Reading the interface between an antibody and a Burkholderiales transcriptional regulator

The starting design is an antibody Fv whose two chains sit on neighbouring patches of a transcriptional regulator from Burkholderiales. Nothing here is assayed: all structures and binding effects are model predictions.

Target, possibly a single domain: MKVGIATVEKYKARTMAIARGEYVPSADEPKAWFRSLETLAQVLSAKNRALLALIAETNPASLNELVEKAGRAKSNLSRTLRTMESYGLVHFEEGHRREIAPRVTYSGVELEMTFQ

Starting design: VH: DVQLQESGPSLVKPSQTLSLTCSVTGDSFIFESWSWIRKFPGNRLEYMGYVNQVGRAYYNPSLKSRISITRDTSKNQYYLDLNSVTTEDTATYYCANKQLDYWGQGTLVTVSA VL: DIVLTQSPATLSVTPGNSVSLSCRASQSIGDELHWYQQKSHESPRLLIKYASELHSGIPSRFRGRGRGTRFRLSINSVETEDFGMYFCQQGLDYPYTFGGGTKLEIK

The two are predicted to dock like this:
């Protein structure tokens, strides 16, 4: 999964260029955008990467099964998963009896940054 | 600051598709997940679904396959399509971010023959 | 779905007095309970997030408490601008759900 970091000013400029026909987004552009490198680091912390690895390894049948395996409070885990889902790192599948099952969408992330 | 504005028809006939647009102004569109909520007569609120930052949508099971939520990042807009409407779909429709701390003003949609 | 039951359905109060509104969840939701105000012909406004965290710009007379299945919204010294509907909303499990509301009206 390709991700990027965009300031508000860069995003506004990009949006205007697209609207004017001056820029055509490529298929190679980032799928998800973070406001800052600090936000990216919070979302992909060591703890959260370990959680993603656990999900990928065990394919839990429900959120409750993941809670048991992760040993974390359900509300903390749910909040973390919703944040990662918003960025597309996790998705939810409907299981039996309307239970949701978290799944890792991608095997990793790619960040491209320039120092200009 | 974020501003949201619903637009679309105020009257839809039964069996037709209700289609609404939410226009998002401000600097947050690509950084948020965006949702639709409706309020029925009698003050009952229903969370309809959302579309996330990569375009994947999640729907309230009560709406099953009738609902579609999509987005267009080049226009800073996202959309609601609700198929096969009945009079029971008469409600005020709100767009909002997923956390529900920014709301549009709401648009009343009446389903009537 | 997680059911939220609000009580009372209607609460009449004289401005200057204090009130407390109740929201009960059908199962534990930790602190994933949020409170909204909706006045006539307005959109809902977020007041309290995560049971007790005051949202930016909300007056300090609003206070949230609770954890698990029982939650309360308190308004200390009600002002005339506070009359309207109050809804609780759970954000723990999808689909997100709302309580049936409490109408706060002038006595």
């Amino acid at each position: 999964m390709k991700v990027g970091i965009a300031t508000v000013e860069k995003y506004k400029a990009r949006t205007m260029a697209i609207a004017r026909g001056e820029y055509v987004p490529s298929a190679d552009e980032p799928k998800a955008w973070f406001r800052s490198l600090e936000t990216l680091a919070q979302v992909l912390s060591a703890k959260n990467r370990a959680l993603l690895a656990l999900i990928a390894e065990t394919n839990p049948a429900s959120l409750n099964e993941l809670v048991e395996k992760a040993g974390r409070a359900k509300s903390n885990l749910s909040r973390t998963l919703r944040t990662m889902e918003s960025y597309g790192l996790v998705h939810f599948e409907e299981g039996h009896r309307r239970e949701i099952a978290p799944r890792v969408t991608y095997s990793g992330v790619e960040l491209e940054m320039t120092f200009q | 600051d974020v501003q949201l504005q619903e637009s679309g028809p105020s009257l839809v006939k039964p069996s037709q598709t209700l289609s609404l647009t939410c226009s998002v102004t401000g600097d947050s569109f690509i950084f948020e997940s965006w949702s639709w909520i409706r309020k029925f007569p009698g003050n009952r609120l229903e969370y309809m679904g959302y579309v996330n930052q990569v375009g994947r949508a999640y729907y309230n099971p009560s709406l099953k396959s009738r609902i579609s939520i999509t987005r267009d990042t080049s226009k800073n807009q996202y959309y609601l399509d609700l198929n096969s409407v009945t009079t029971e779909d008469t409600a005020t429709y709100y767009c909002a971010n997923k956390q529900l701390d920014y709301w549009g003003q709401g648009t009343l949609v009446t389903v009537s023959a | 779905d997680i059911v939220l039951t609000q009580s009372p359905a209607t609460l009449s109060v004289t401005p200057g007095n204090s009130v407390s509104l109740s929201c009960r969840a059908s199962q534990s939701i930790g602190d994933e309970l949020h409170w909204y105000q909706q006045k006539s012909h307005e959109s809902p406004r977020l007041l309290i997030k995560y049971a007790s965290e005051l949202h930016s710009g909300i007056p300090s007379r609003f206070r949230g408490r609770g954890r698990g299945t029982r939650f309360r919204l308190s308004i200390n010294s009600v002002e005339t601008e506070d009359f309207g509907m109050y809804f609780c909303q759970q954000g723990l499990d999808y689909p997100y759900t709302f309580g049936g509301g409490t109408k706060l009206e002038i006595k």

Numbering is sequential along each chain. Binder residues are marked VH or VL, and unmarked residues are the target's. VH packs against the Trp33 strand and hydrogen-bonds to helical Glu85 and Ser86, while VL faces basic Lys74, Arg79 and Arg82. Each candidate is built from and compared with the baseline, the best design so far.

The first candidate combines VH Tyr50Lys, Asn52Asp, Arg56Asp and Lys98Leu. VH Arg56 packs on His91, and the other three bond to Glu85. Predicted binding suffers greatly, and no reliable pose emerges. Replacing three partners of Glu85, one with a like charge, probably undoes this polar cluster.

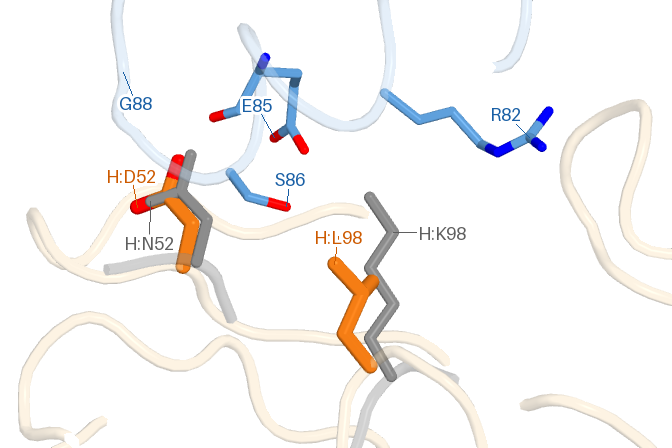
VH Lys98Leu and Asn52Asp are overlaid on the baseline pose near Glu85 and Ser86, with old side chains gray, new ones orange and target residues blue. These views use one predicted model apiece and draw its polar contacts as dashes; the description keeps to bonds found in a majority of the models.

Next come VH Ser28Asp, Ile30Leu, Asn52Lys and Gln53Leu. The original residues respectively graze Arg35, pack on Tyr11 and Trp33, bond to Glu85, and contact Ser86 and Tyr87. This candidate is predicted to bind far more weakly. Its placement is uncertain, although losing VH Asn52 again is a plausible cause.

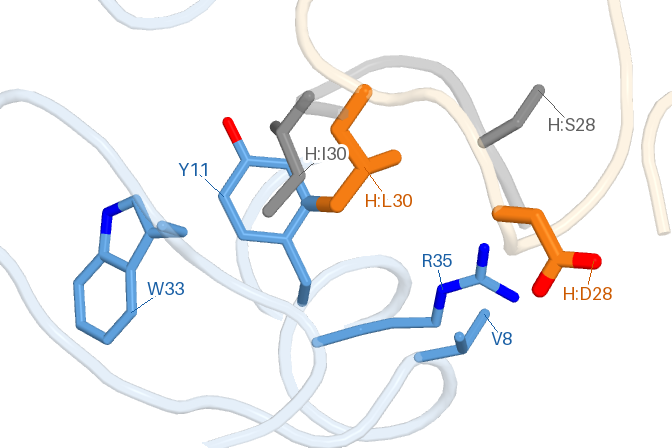
VH Ile30Leu and Ser28Asp are shown with Tyr11, Trp33 and Arg35.

VL Gly91Ala and Leu92Phe alter two residues whose backbones bond to Arg82; the leucine also contacts Ser75 and Ser78. The variant is predicted to be neither stronger nor weaker, so the baseline stays. The phenylalanine adds packing on Lys74, perhaps offsetting the alanine's lost bond and lost salt bridges to Lys12 and Lys74.

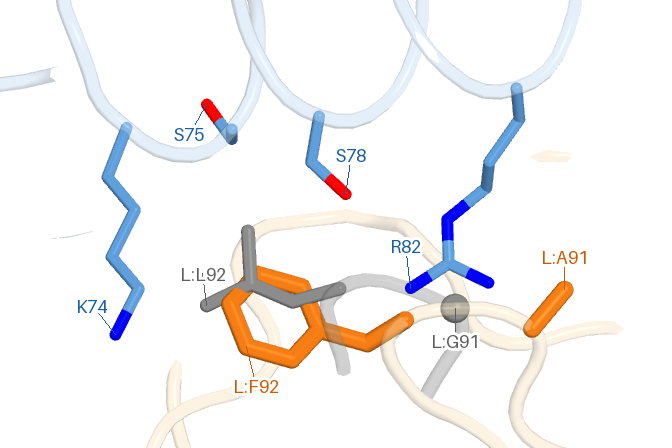
VL Leu92Phe and Gly91Ala appear beside Lys74, Ser75, Ser78 and Arg82.

VH Asp27Leu, Ser33Thr and Gln53Arg accompany VL Gly91Asp. The old residues bond to Lys12, Ser86, Ser86 again and Arg82, respectively. As a result of these substitutions, predicted affinity decreases. New bonds to Tyr87 and Arg82 apparently fail to repay the loss of the Lys12 salt bridge and two hydrogen bonds to Ser86.

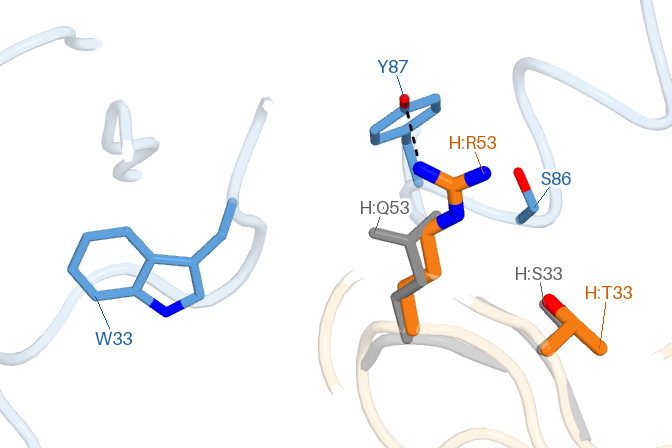
VH Gln53Arg and Ser33Thr are drawn with Trp33, Ser86 and Tyr87.

VH Phe31Ile replaces a ring packed on Ala6, Trp33, Phe34 and Arg35, while VL Leu92Tyr changes the residue beside Ser75. With both, binding would probably be severely compromised, and the model finds no convincing arrangement. Isoleucine may not cover the ring's broad patch, though neither substitution is isolated.

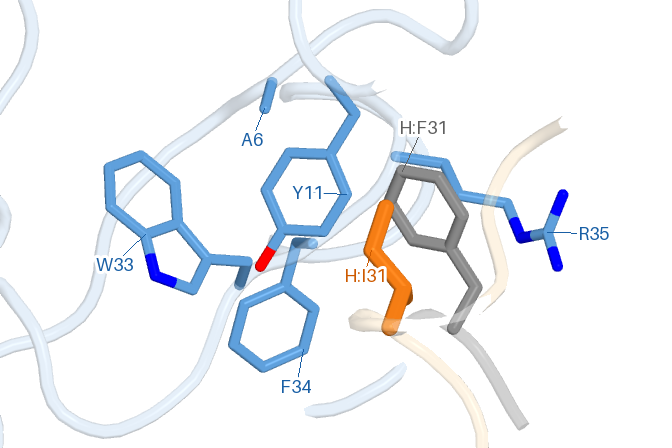
VH Phe31Ile is shown among Ala6, Tyr11, Trp33, Phe34 and Arg35.

VH Lys98Asn joins VL Gly91Leu, Asp93Glu and Tyr94Ile. The first three positions bond to Glu85, Arg82 and Lys74, and the tyrosine has no stable partner. Given these substitutions, the model expects improved binding, and all four enter the baseline. VL Ile94 reaches Ile100, a hydrophobic contact that may explain the gain, while the VL bonds persist. VH Asn98 lets go of the target, so the lysine's salt bridge appears dispensable.

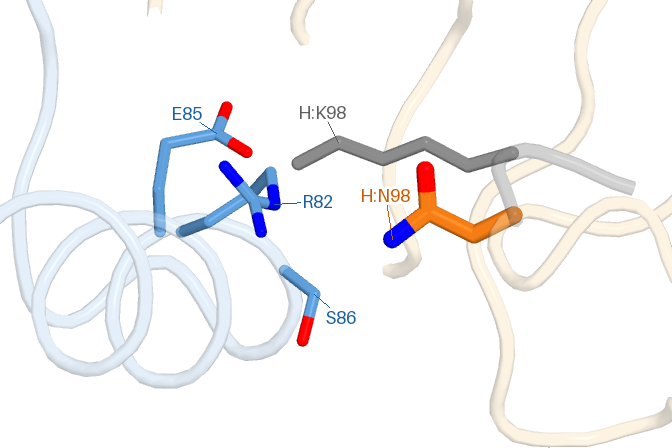
VH Lys98Asn is drawn with Arg82, Glu85 and Ser86.

VL Ile29Asp and Pro95Tyr change a residue brushing Ser75 and one with no lasting contact. The pair helps predicted binding and is carried forward. Neither new side chain engages much, but VL Ile94 now packs on Phe92 and VL Tyr96 on Arg82. Removing the proline may let this loop, CDR-L3, settle closer.

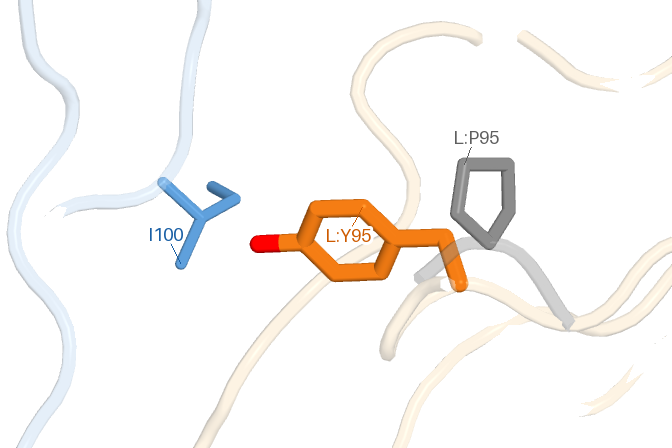
VL Pro95Tyr is shown with Ile100.

VH Ser28Asp returns, alongside VL Leu92Lys. The serine grazes Arg35, and the leucine packs on Lys74 and bonds to Ser78 through its backbone. This candidate is expected to bind more weakly. The aspartate gains a salt bridge to Arg35, but the lysine disengages and nearby VL contacts with Arg79 and Arg82 lapse. This basic helix probably repels the added positive charge.

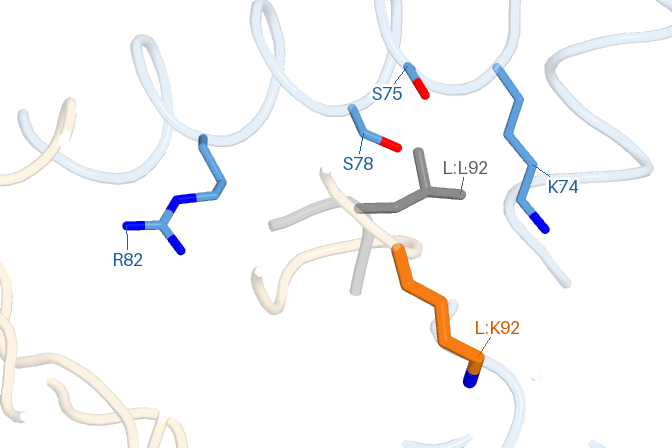
VL Leu92Lys appears with Lys74, Ser75, Ser78 and Arg82.

VL Leu91Arg and Tyr96Ile replace two neighbours of Arg82, one bonded through its backbone and one packed against it. The variant is modelled as about equal, and the baseline stands. The isoleucine loses contact, and the arginine packs on Arg82 despite their like charges. Extra loop packing on Leu63 and Ile100 may compensate.

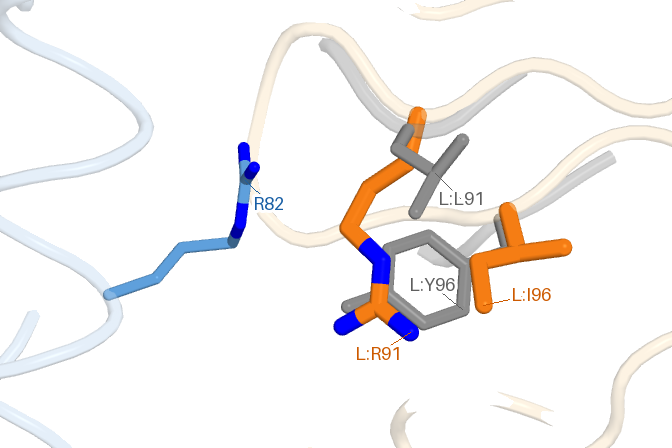
VL Leu91Arg and Tyr96Ile are drawn with Arg82.

VH Tyr58Arg comes with VL Glu32His. In this baseline, the tyrosine packs on and hydrogen-bonds to Glu85 and the Phe92 backbone, while the glutamate pairs with Arg79. Predicted affinity falls sharply. The arginine keeps Phe92 but loses Glu85, and the histidine contacts only Ser75. Both VL salt bridges to Arg79 vanish, so damage at either site could be responsible.

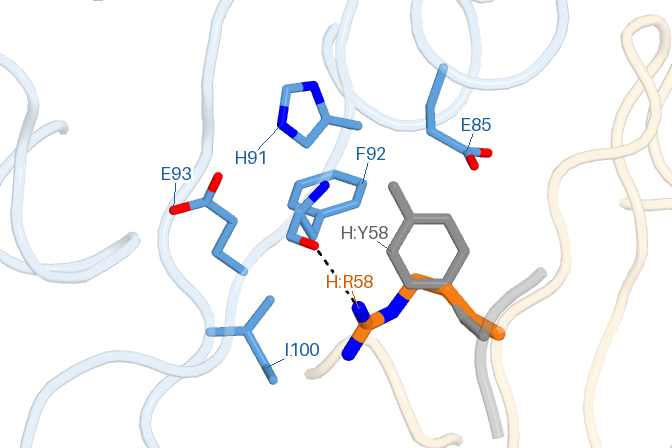
VH Tyr58Arg is shown with Glu85, His91 and Phe92.

VL Asp31Glu lengthens a residue paired with Arg79, and VL Tyr96Pro removes a ring lying on Arg82. Binding would probably be essentially unchanged, and the baseline is kept. Neither replacement holds a steady contact, which suggests that both original interactions are peripheral.

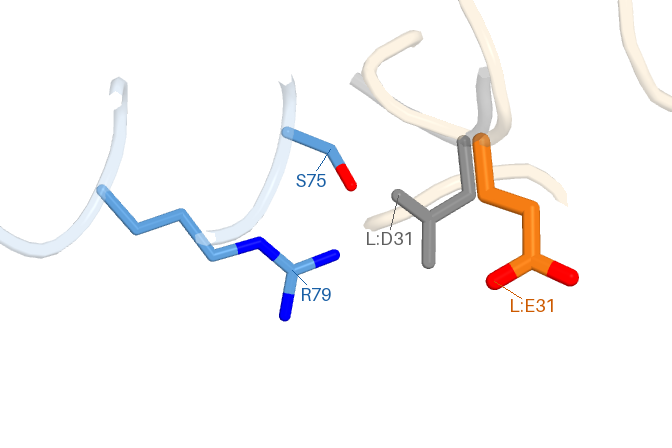
VL Asp31Glu appears with Ser75 and Arg79.

VH Tyr50Arg and VL Glu32Tyr replace partners of Glu85 and Arg79, respectively. The model expects diminished binding. The arginine forms a salt bridge with Glu85 but also crowds Arg82, and the new tyrosine only skims the helix. Repulsion and lost charge pairing at Arg79 probably outweigh the new bridge.

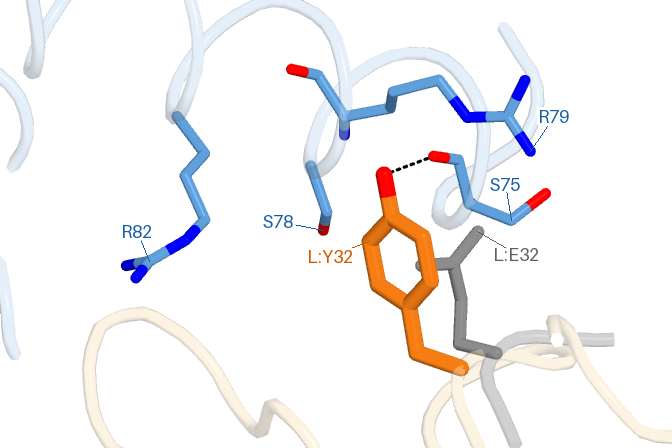
VL Glu32Tyr is drawn with Ser75, Ser78, Arg79 and Arg82.

VH Phe31Leu, Asn52Arg and Arg56Lys join VL Leu91Ile. The old residues contact the Trp33 patch, Glu85, His91 and Arg82, respectively. Predicted binding is badly hurt, and the pose shifts. The leucine abandons its patch and the lysine leaves His91, while the isoleucine keeps its backbone bond. The arginine pairs with Glu85 but lacks asparagine's bond to that residue's backbone, suggesting that fit matters more than charge.

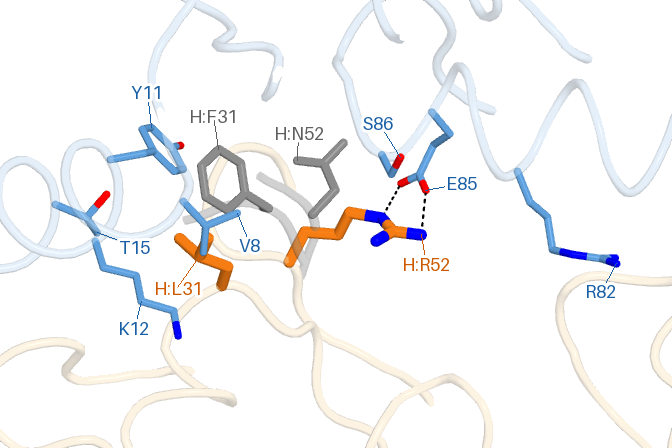
VH Asn52Arg and Phe31Leu are shown with Tyr11, Glu85 and Ser86.

VL Leu92Tyr is paired with VL Glu93Leu. The old leucine contacts Lys74 and Ser78, while the glutamate by now has no stable partner. This candidate is predicted to bind more strongly and becomes the baseline. VL Tyr92 packs on Ile100, and VL Leu93 nestles among Leu63, Ser78, Phe92 and Ile100, its backbone bonding to Arg82. Covering this largely hydrophobic patch probably drives the gain. The tyrosine's earlier poor showing may therefore reflect its companion substitution or the different loop around it.

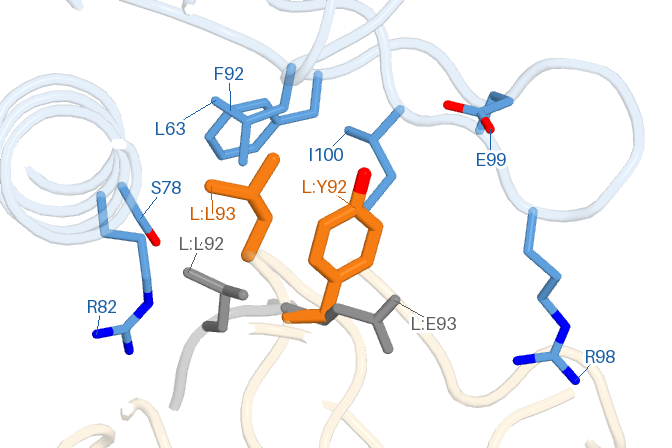
VL Leu92Tyr and Glu93Leu appear with Leu63, Arg82, Phe92 and Ile100.

VH Tyr58Phe removes the hydroxyl from a residue packed on Glu85 and bonded to the Phe92 backbone. VL Glu32Asp shortens one that now only grazes Ser75, Ser78 and Arg79. The variant is predicted to be much the weaker binder. Although the aspartate pairs with Arg79, the phenylalanine loses its contacts, and VL Tyr92 leaves Ile100. The hydroxyl probably holds the ring in place, but the two effects cannot be separated.

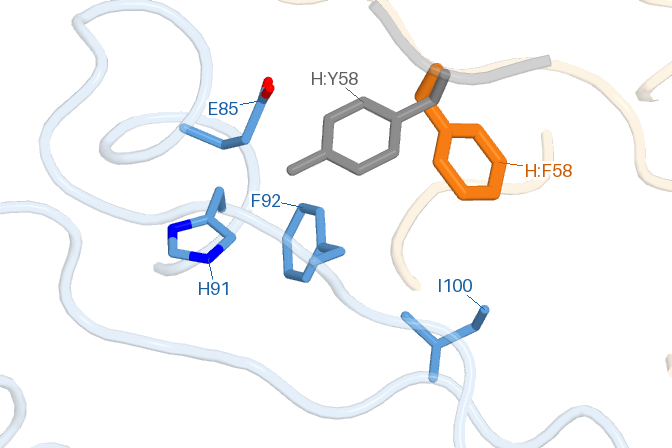
VH Tyr58Phe is drawn with Glu85, His91, Phe92 and Ile100.

The best design overall carries VH Lys98Asn and VL Ile29Asp, Gly91Leu, Leu92Tyr, Asp93Leu, Tyr94Ile and Pro95Tyr. It is predicted to bind far better than the start, with a confidently modelled interface.

Final design: VH: DVQLQESGPSLVKPSQTLSLTCSVTGDSFIFESWSWIRKFPGNRLEYMGYVNQVGRAYYNPSLKSRISITRDTSKNQYYLDLNSVTTEDTATYYCANNQLDYWGQGTLVTVSA VL: DIVLTQSPATLSVTPGNSVSLSCRASQSDGDELHWYQQKSHESPRLLIKYASELHSGIPSRFRGRGRGTRFRLSINSVETEDFGMYFCQQLYLIYYTFGGGTKLEIK

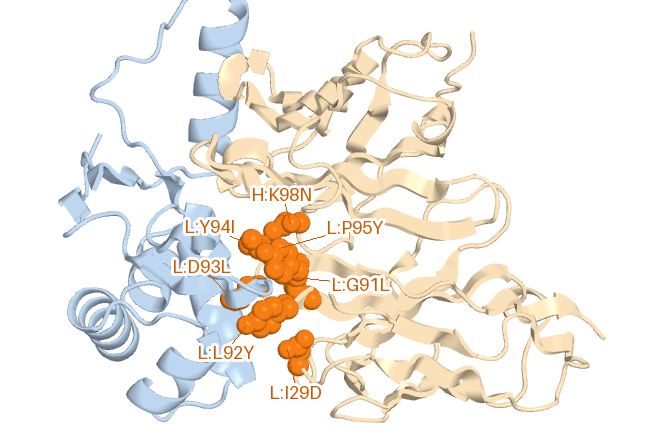
The final complex shows the target in pale blue, the binder in pale orange and substituted side chains as orange spheres.

The predictions favor an aromatic VH Phe31 against the Trp33 patch, and neutral hydrogen-bonding residues around Glu85 and Phe92: VH Tyr50, Asn52 and Tyr58, the last with its hydroxyl intact. They also favor hydrophobic or aromatic side chains at VL 92 to 95, covering Leu63, Phe92 and Ile100. VL 91 and 96 look more tolerant. They disfavor charged replacements around Glu85, lysine at VL 92, and exchanging VL Glu32, although its final contacts are too slight to explain that. Because substitutions always come in groups, these preferences remain inferences, but well-fitted packing and hydrogen bonds appear to suit this target better than extra salt bridges.